# Nanobody variants against the Obg OCT domain

The target was the OCT domain of the GTPase Obg from Moorella thermoacetica.

Target sequence: VTAPEEEKVTALAPEELTIEREGQVFIVKNPDVERRVAMTYLDNEEAVRRLQVYLKQKGVDDALRRAGAATGAIIRIGKFEFEYVE

Starting nanobody, numbered sequentially along the chain: EVQLVESGGGLVQPGGSLTLSCAASGSSSRFSYMAWYRQAPGKKRELVAGISPGGNTNYADSVKGRFTISRDNAKNSVYLQMNSLRAEDTAVYYCAVLNPVPSHSSHWGQGTLVTVSS

All structures and binding effects described here were computed, and none was measured.

1. Thr57Asn/Ser103Arg came out behind the starting nanobody, the first incumbent, in the prediction. Binder Thr57 had no steady contact, whereas Ser103 in CDR3 had rested against target Lys56 and hydrogen-bonded to target Asp61. Arginine may fit poorly beside that lysine, but the variant could not be placed reliably.

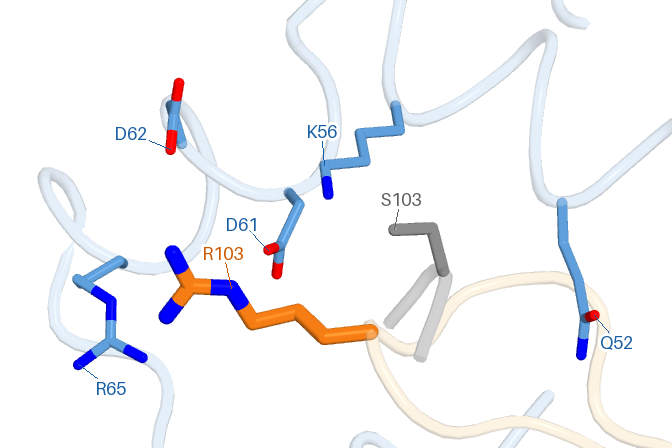
Ser103Arg, with the old side chain gray, the new one orange and target residues, including Lys56 and Asp61, blue. Only one of the repeated predictions is pictured each time, with dashes for its possible hydrogen bonds; a bond that most other predictions lack is treated as absent in the text.

2. Predicted binding was weaker with Phe31Pro/Asn99Ser. Binder Phe31 (CDR1) and Asn99 (CDR3) had both hydrogen-bonded to the backbone of target Glu83. Proline lacks a backbone NH and serine is shorter than asparagine, so either could disrupt this pairing, though no dependable structure emerged.

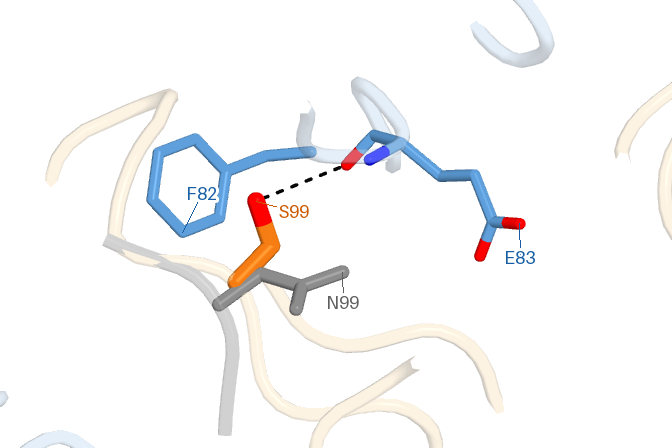
Asn99Ser beside target Phe82 and Glu83.

3. Val101His/His104Gln, both in CDR3, was predicted to be very damaging. Binder Val101 had lain against target Leu64 and Ile75, while position 104 made no lasting contact. The variant's placement was uncertain, but histidine may be too large and polar for that hydrophobic patch.

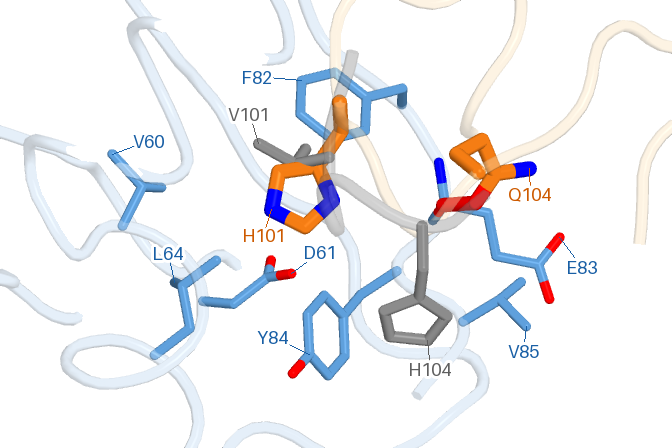
Val101His/His104Gln with target Leu64, Phe82 and Tyr84.

4. Ser52Tyr/Pro102Gly was predicted to bind far more tightly and became the incumbent. In CDR2, tyrosine reached target Leu42 and Asp43, hydrogen-bonding to the latter, where serine had made no steady contact. In CDR3, glycine traded proline's packing on target Tyr84 through Glu86 for a backbone hydrogen bond to target Gln52. Binder Pro100 and Val101 also gained packing, so longer reach, a freer loop or both may have helped.

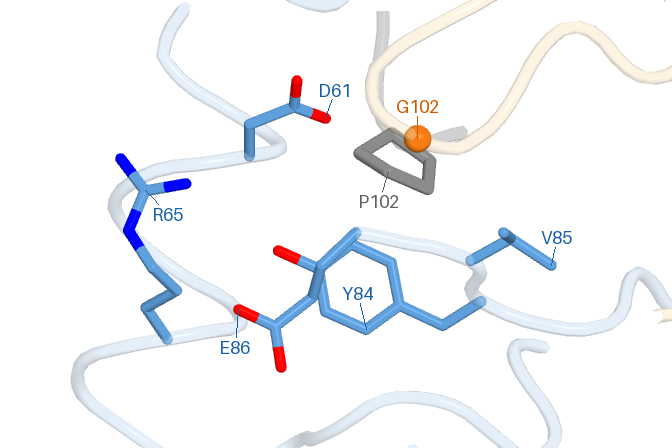
Pro102Gly near target Tyr84, Val85 and Glu86.

5. The modelled interaction got much weaker with Ser32Asn/Ser105Arg. Binder Ser105 in CDR3 had contacted target Val48, Arg49 and Gln52, but arginine only grazed the last of these. In CDR1, the new asparagine just brushed target Glu83. Lost contact along the target helix may have mattered, although neither edit was tested alone.

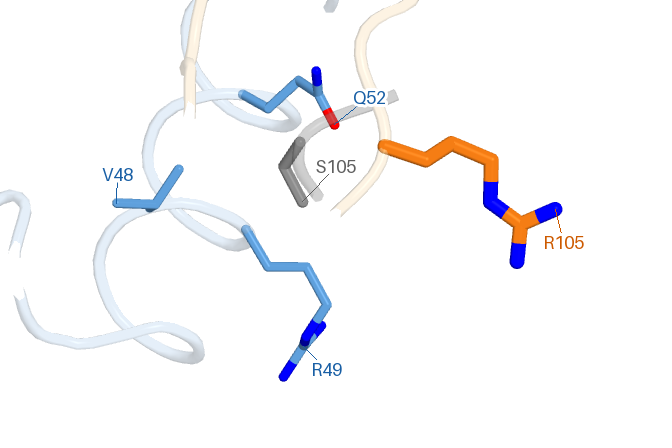
Ser105Arg with target Val48, Arg49 and Gln52.

6. Val101Ala/Gly102Asn was predicted to bind more weakly than the incumbent. Alanine kept little of valine's packing against target Ile75, Phe82 and Tyr84. Asparagine added hydrogen bonds to target Asp61 and Val85, but these apparently did not offset losses that included binder Tyr52's hold on target Asp43.

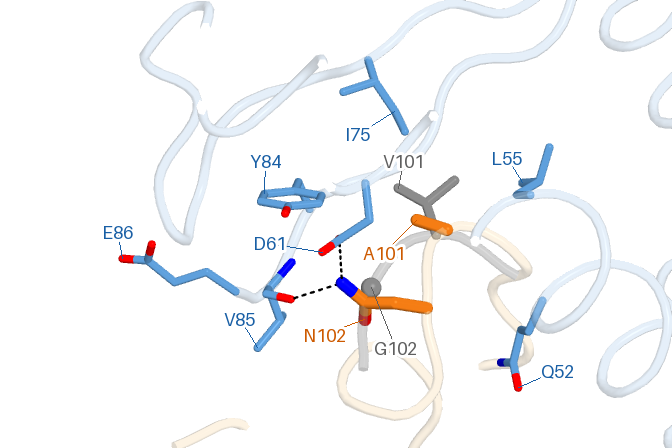
Val101Ala/Gly102Asn with target Asp61, Ile75 and Tyr84.

7. Ser27Thr/Tyr33Phe, both in CDR1, came out ahead in the prediction and was carried forward. Threonine turned a marginal contact with target Glu83 into a hydrogen bond, and binder Phe31 regained packing on target Glu81. Phenylalanine lay against target Leu42 and Asp43 as tyrosine had, suggesting that the ring's hydroxyl was dispensable.

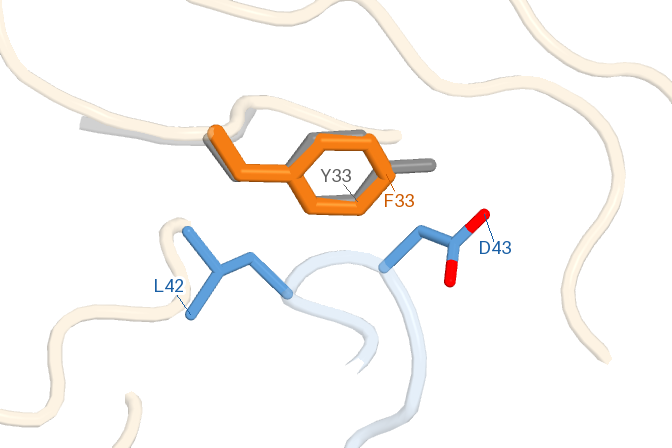
Tyr33Phe beside target Leu42 and Asp43.

8. With Asn99Leu/Pro100Gln, predicted binding was far weaker, and no reliable complex was obtained. Leucine cannot reproduce asparagine's side-chain hydrogen bond to the backbone of target Glu83. Glutamine put a flexible, polar group where proline had met target Val48, Leu51 and Phe82, plausibly a poor match for that nonpolar surface.

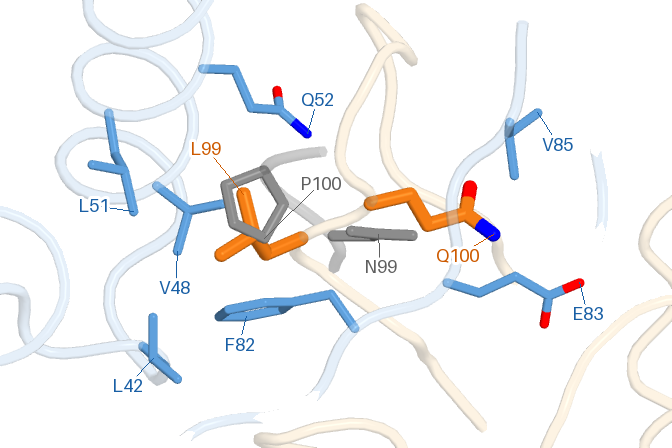
Asn99Leu/Pro100Gln with target Val48, Leu51, Phe82 and Glu83.

9. Thr27Val/Phe31Asp fell far behind in the prediction. Valine still touched target Glu83 but lost threonine's hydrogen bond. Aspartate gave up the aromatic packing on target Ile74 and Glu81 and brought a negative charge close to that glutamate, which probably added repulsion.

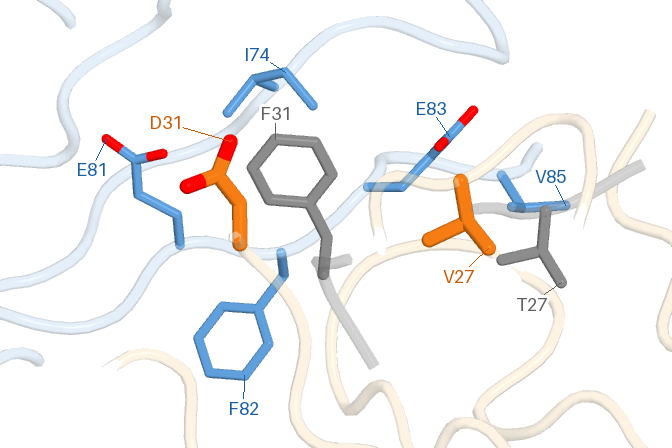
Thr27Val/Phe31Asp with target Ile74, Glu81 and Glu83.

10. Phe33His/Asn58Leu made the modelled interaction much weaker. In CDR2, leucine lost asparagine's hydrogen bond to target Asp43, and histidine left that aspartate for target Phe80 and Phe82. The nanobody shifted, breaking the bonds from its Thr27 and Ser28 to target Glu83, so the cost may have spread beyond the edited sites.

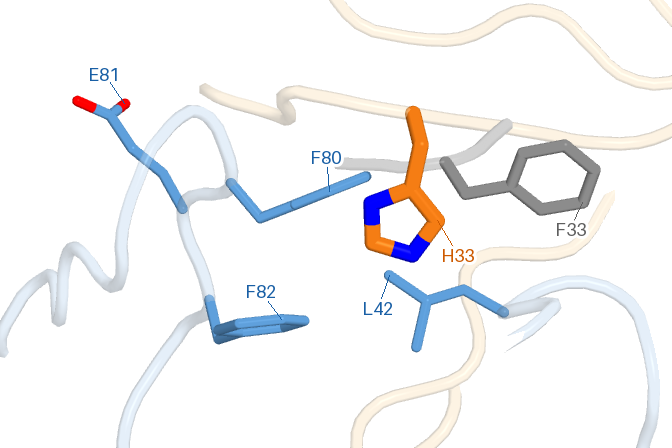
Phe33His near target Leu42, Phe80 and Phe82, with the old binder laid onto the new pose.

11. Thr27Arg/Ser103Arg was predicted to be highly damaging. Binder Arg27 lay against target Thr71 and Glu83 without threonine's hydrogen bond, while binder Arg103 preserved serine's contacts with target Val85 and Glu86. Binder Tyr52 and Leu98 both released target Asp43, which may have contributed.

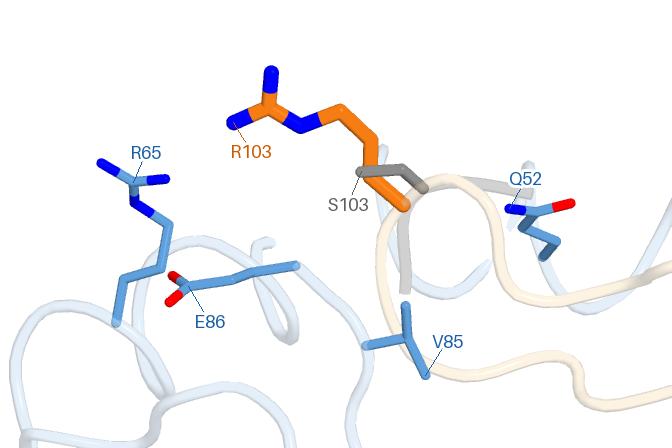
Ser103Arg near target Val85 and Glu86.

12. Predicted binding was stronger with Phe33Thr/Ser105Arg, which became the incumbent. Threonine kept the packing on target Leu42 and Asp43 and added a hydrogen bond to the leucine's backbone. Binder Phe31 also regained its backbone pairing with target Glu83. Arginine gave up serine's helix contacts, much as in step 5, so that loss need not be harmful. The contacts point toward threonine, but its effect was not isolated.

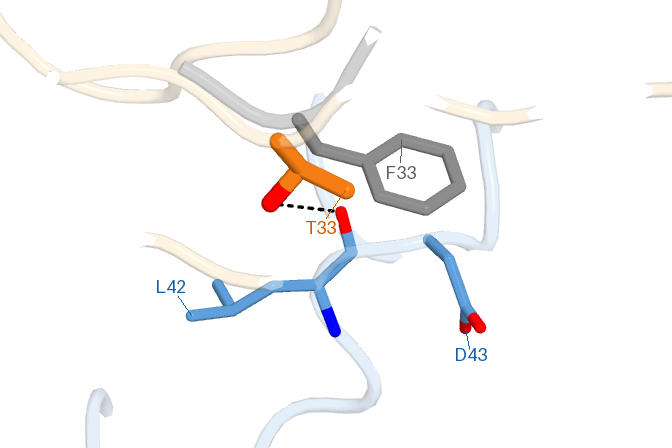
Phe33Thr beside target Leu42 and Asp43.

13. Leu98Tyr/Asn99Tyr, in CDR3, was predicted to bind much more weakly. Binder position 98 lost contact with target Asp43, and position 99 lost its bond to the backbone of target Glu83. Binder Pro100 also came away from target Leu51, suggesting that the bulky rings unseated the loop.

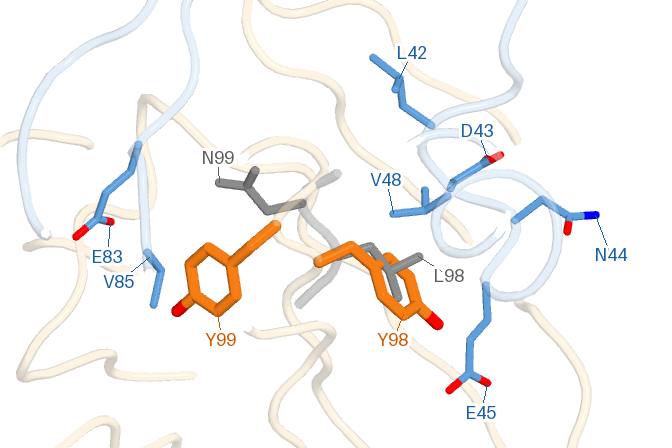
Leu98Tyr/Asn99Tyr with target Asp43, Glu45, Val48 and Glu83.

14. Val101Trp/Ser106Arg came out far behind in the prediction. Tryptophan spread beyond valine's site to target Leu55, Leu64 and Ile77, while arginine, also in CDR3, lost serine's hydrogen bond to target Glu45. The nanobody moved, and its Thr27 and Ser28 lost their bonds to target Glu83. The larger ring may have gained local packing at the expense of overall fit.

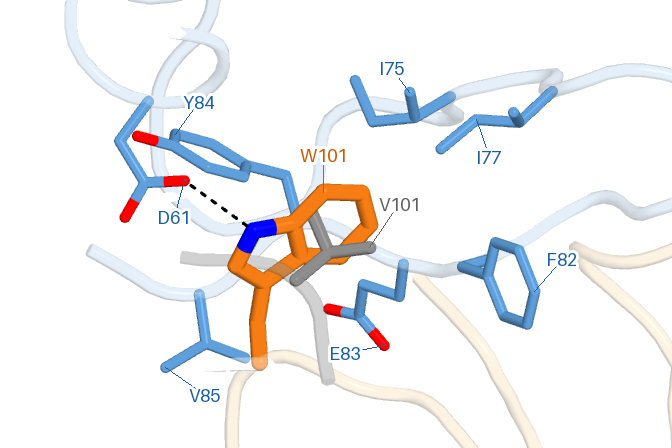
Val101Trp with target Ile75, Ile77, Phe82 and Tyr84.

15. The modelled interaction got far weaker with Phe31His/Asn99Phe. Histidine retained most of the original ring's contacts, except with target Glu81. Phenylalanine at binder position 99 met target Val85 but could not bond to the backbone of target Glu83, and binder His104 lost its bond there too. These missing bonds offer a plausible explanation.

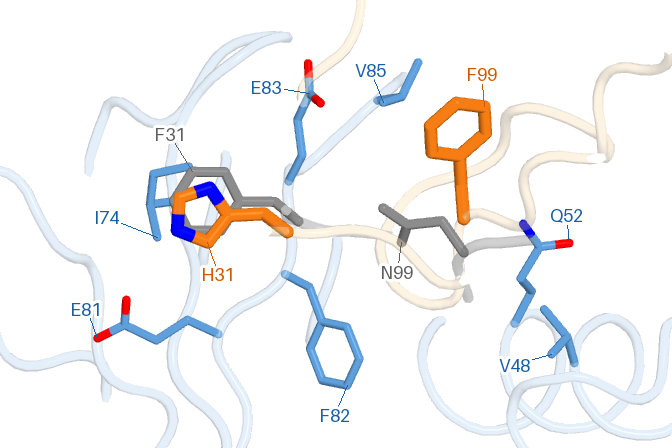
Phe31His/Asn99Phe with target Ile74, Glu81, Glu83 and Val85.

16. Leu98Gly/Ser103Pro was predicted to be severely damaging and left the binding arrangement unresolved. Glycine removed a side chain that had rested on target Asp43, Glu45 and Val48. Proline, lacking both a hydroxyl and a backbone NH, probably could not sustain serine's bonds to the backbone of target Val85 and Glu86.

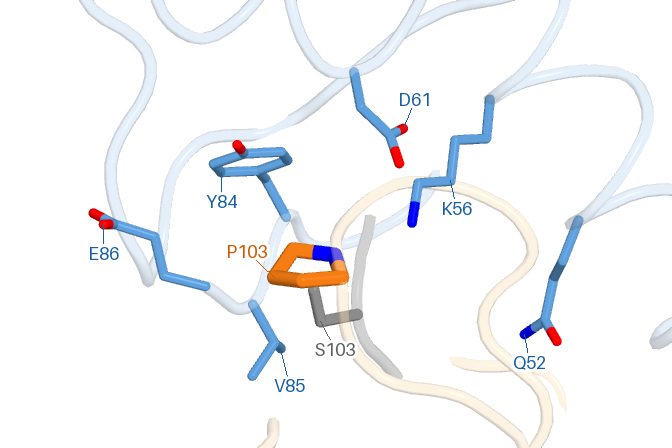
Ser103Pro near target Tyr84, Val85 and Glu86.

17. Predicted binding was much weaker for Tyr52Phe/Asn99Lys. Binder Tyr52 and Asn99 had hydrogen-bonded to the target backbone at Leu42 and Glu83, respectively. Phenylalanine lacks the hydroxyl and lysine may be too long, though without a trustworthy structure this remains an inference.

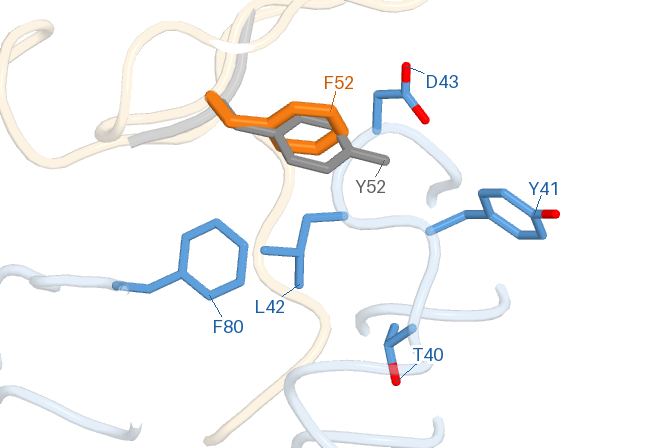
Tyr52Phe near target Leu42, Asp43 and Phe80, with the variant laid onto the earlier design's pose.

18. Pro53Arg/Pro100His was predicted to bind far more weakly, and its position on the target was unclear. Binder Pro53 (CDR2) had covered target Phe80 and Phe82, and binder Pro100 had met target Val48, Leu51 and Phe82. Larger polar residues likely suit this surface less than compact, rigid prolines.

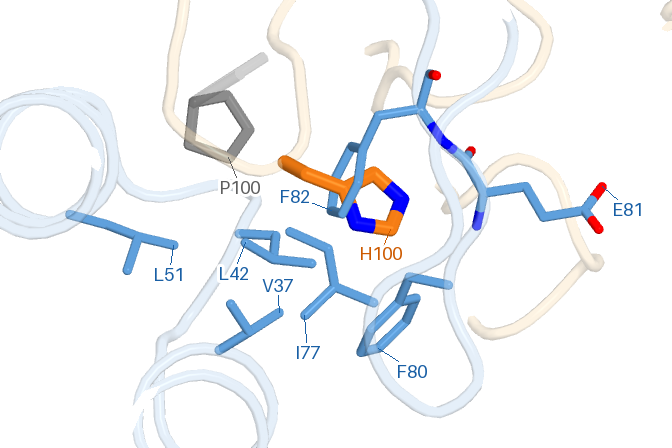
Pro100His near target Leu51 and Phe82, with the variant superimposed on the earlier design's pose.

19. Thr33Glu/Tyr52Phe came out far behind the incumbent in the prediction. Both edits removed hydroxyls that had bonded to the backbone of target Leu42, and glutamate may also have been repelled by target Asp43. No reliable complex was available to check either explanation.

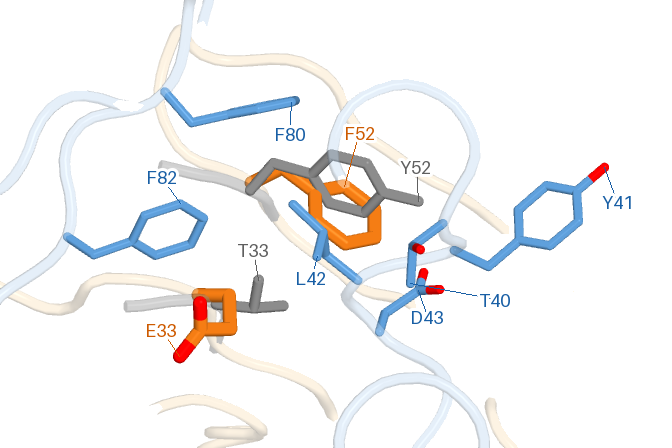
Thr33Glu/Tyr52Phe near target Leu42 and Asp43, with the variant laid onto the earlier design's pose.

The best design overall came from step 12 and carried Ser27Thr/Tyr33Thr/Ser52Tyr/Pro102Gly/Ser105Arg. Its interface was modelled with confidence, and its predicted binding was far stronger than that of the starting nanobody.

Final sequence: EVQLVESGGGLVQPGGSLTLSCAASGTSSRFSTMAWYRQAPGKKRELVAGIYPGGNTNYADSVKGRFTISRDNAKNSVYLQMNSLRAEDTAVYYCAVLNPVGSHRSHWGQGTLVTVSS

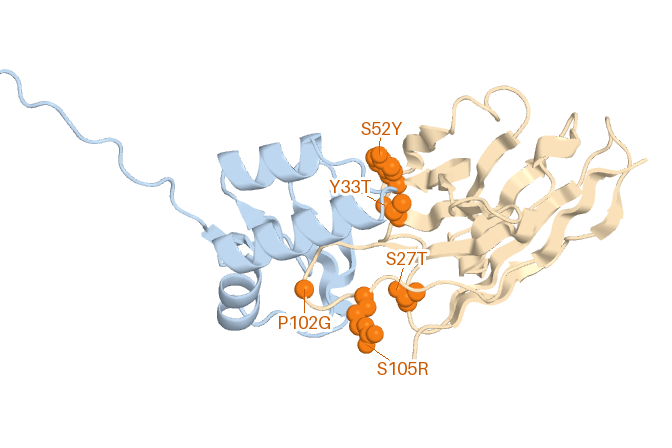
The final complex, with the target pale blue, the binder pale orange and side chains that differ from the start as orange spheres.

The predictions favor a binder that hydrogen-bonds to the target's exposed backbone on either side of a hydrophobic patch. On one side, binder Phe31, Asn99 and His104 engage the backbone of target Glu83, supported by binder Thr27 and Ser28 at its side chain, while binder Ser103 pairs with target Val85. On the other, the hydroxyls of binder Thr33 and Tyr52 reach the backbone of target Leu42. Nearby, binder Tyr37, Asn58, Ser106 and Trp108 offer uncharged donors to target Asp43 and Glu45.

For packing, the predictions favor nonpolar side chains of modest size at binder Pro53, Leu98, Pro100 and Val101, against target Val48, Leu51, Ile75 and Phe82. They also favor phenylalanine at binder position 31 and a flexible glycine at 102. They disfavor replacing binder Asn99, shrinking or enlarging binder Leu98 or Val101, removing the bonding hydroxyls, and placing acidic residues near target Asp43 or Glu81. Because every step combined edits, these preferences for individual positions remain inferences.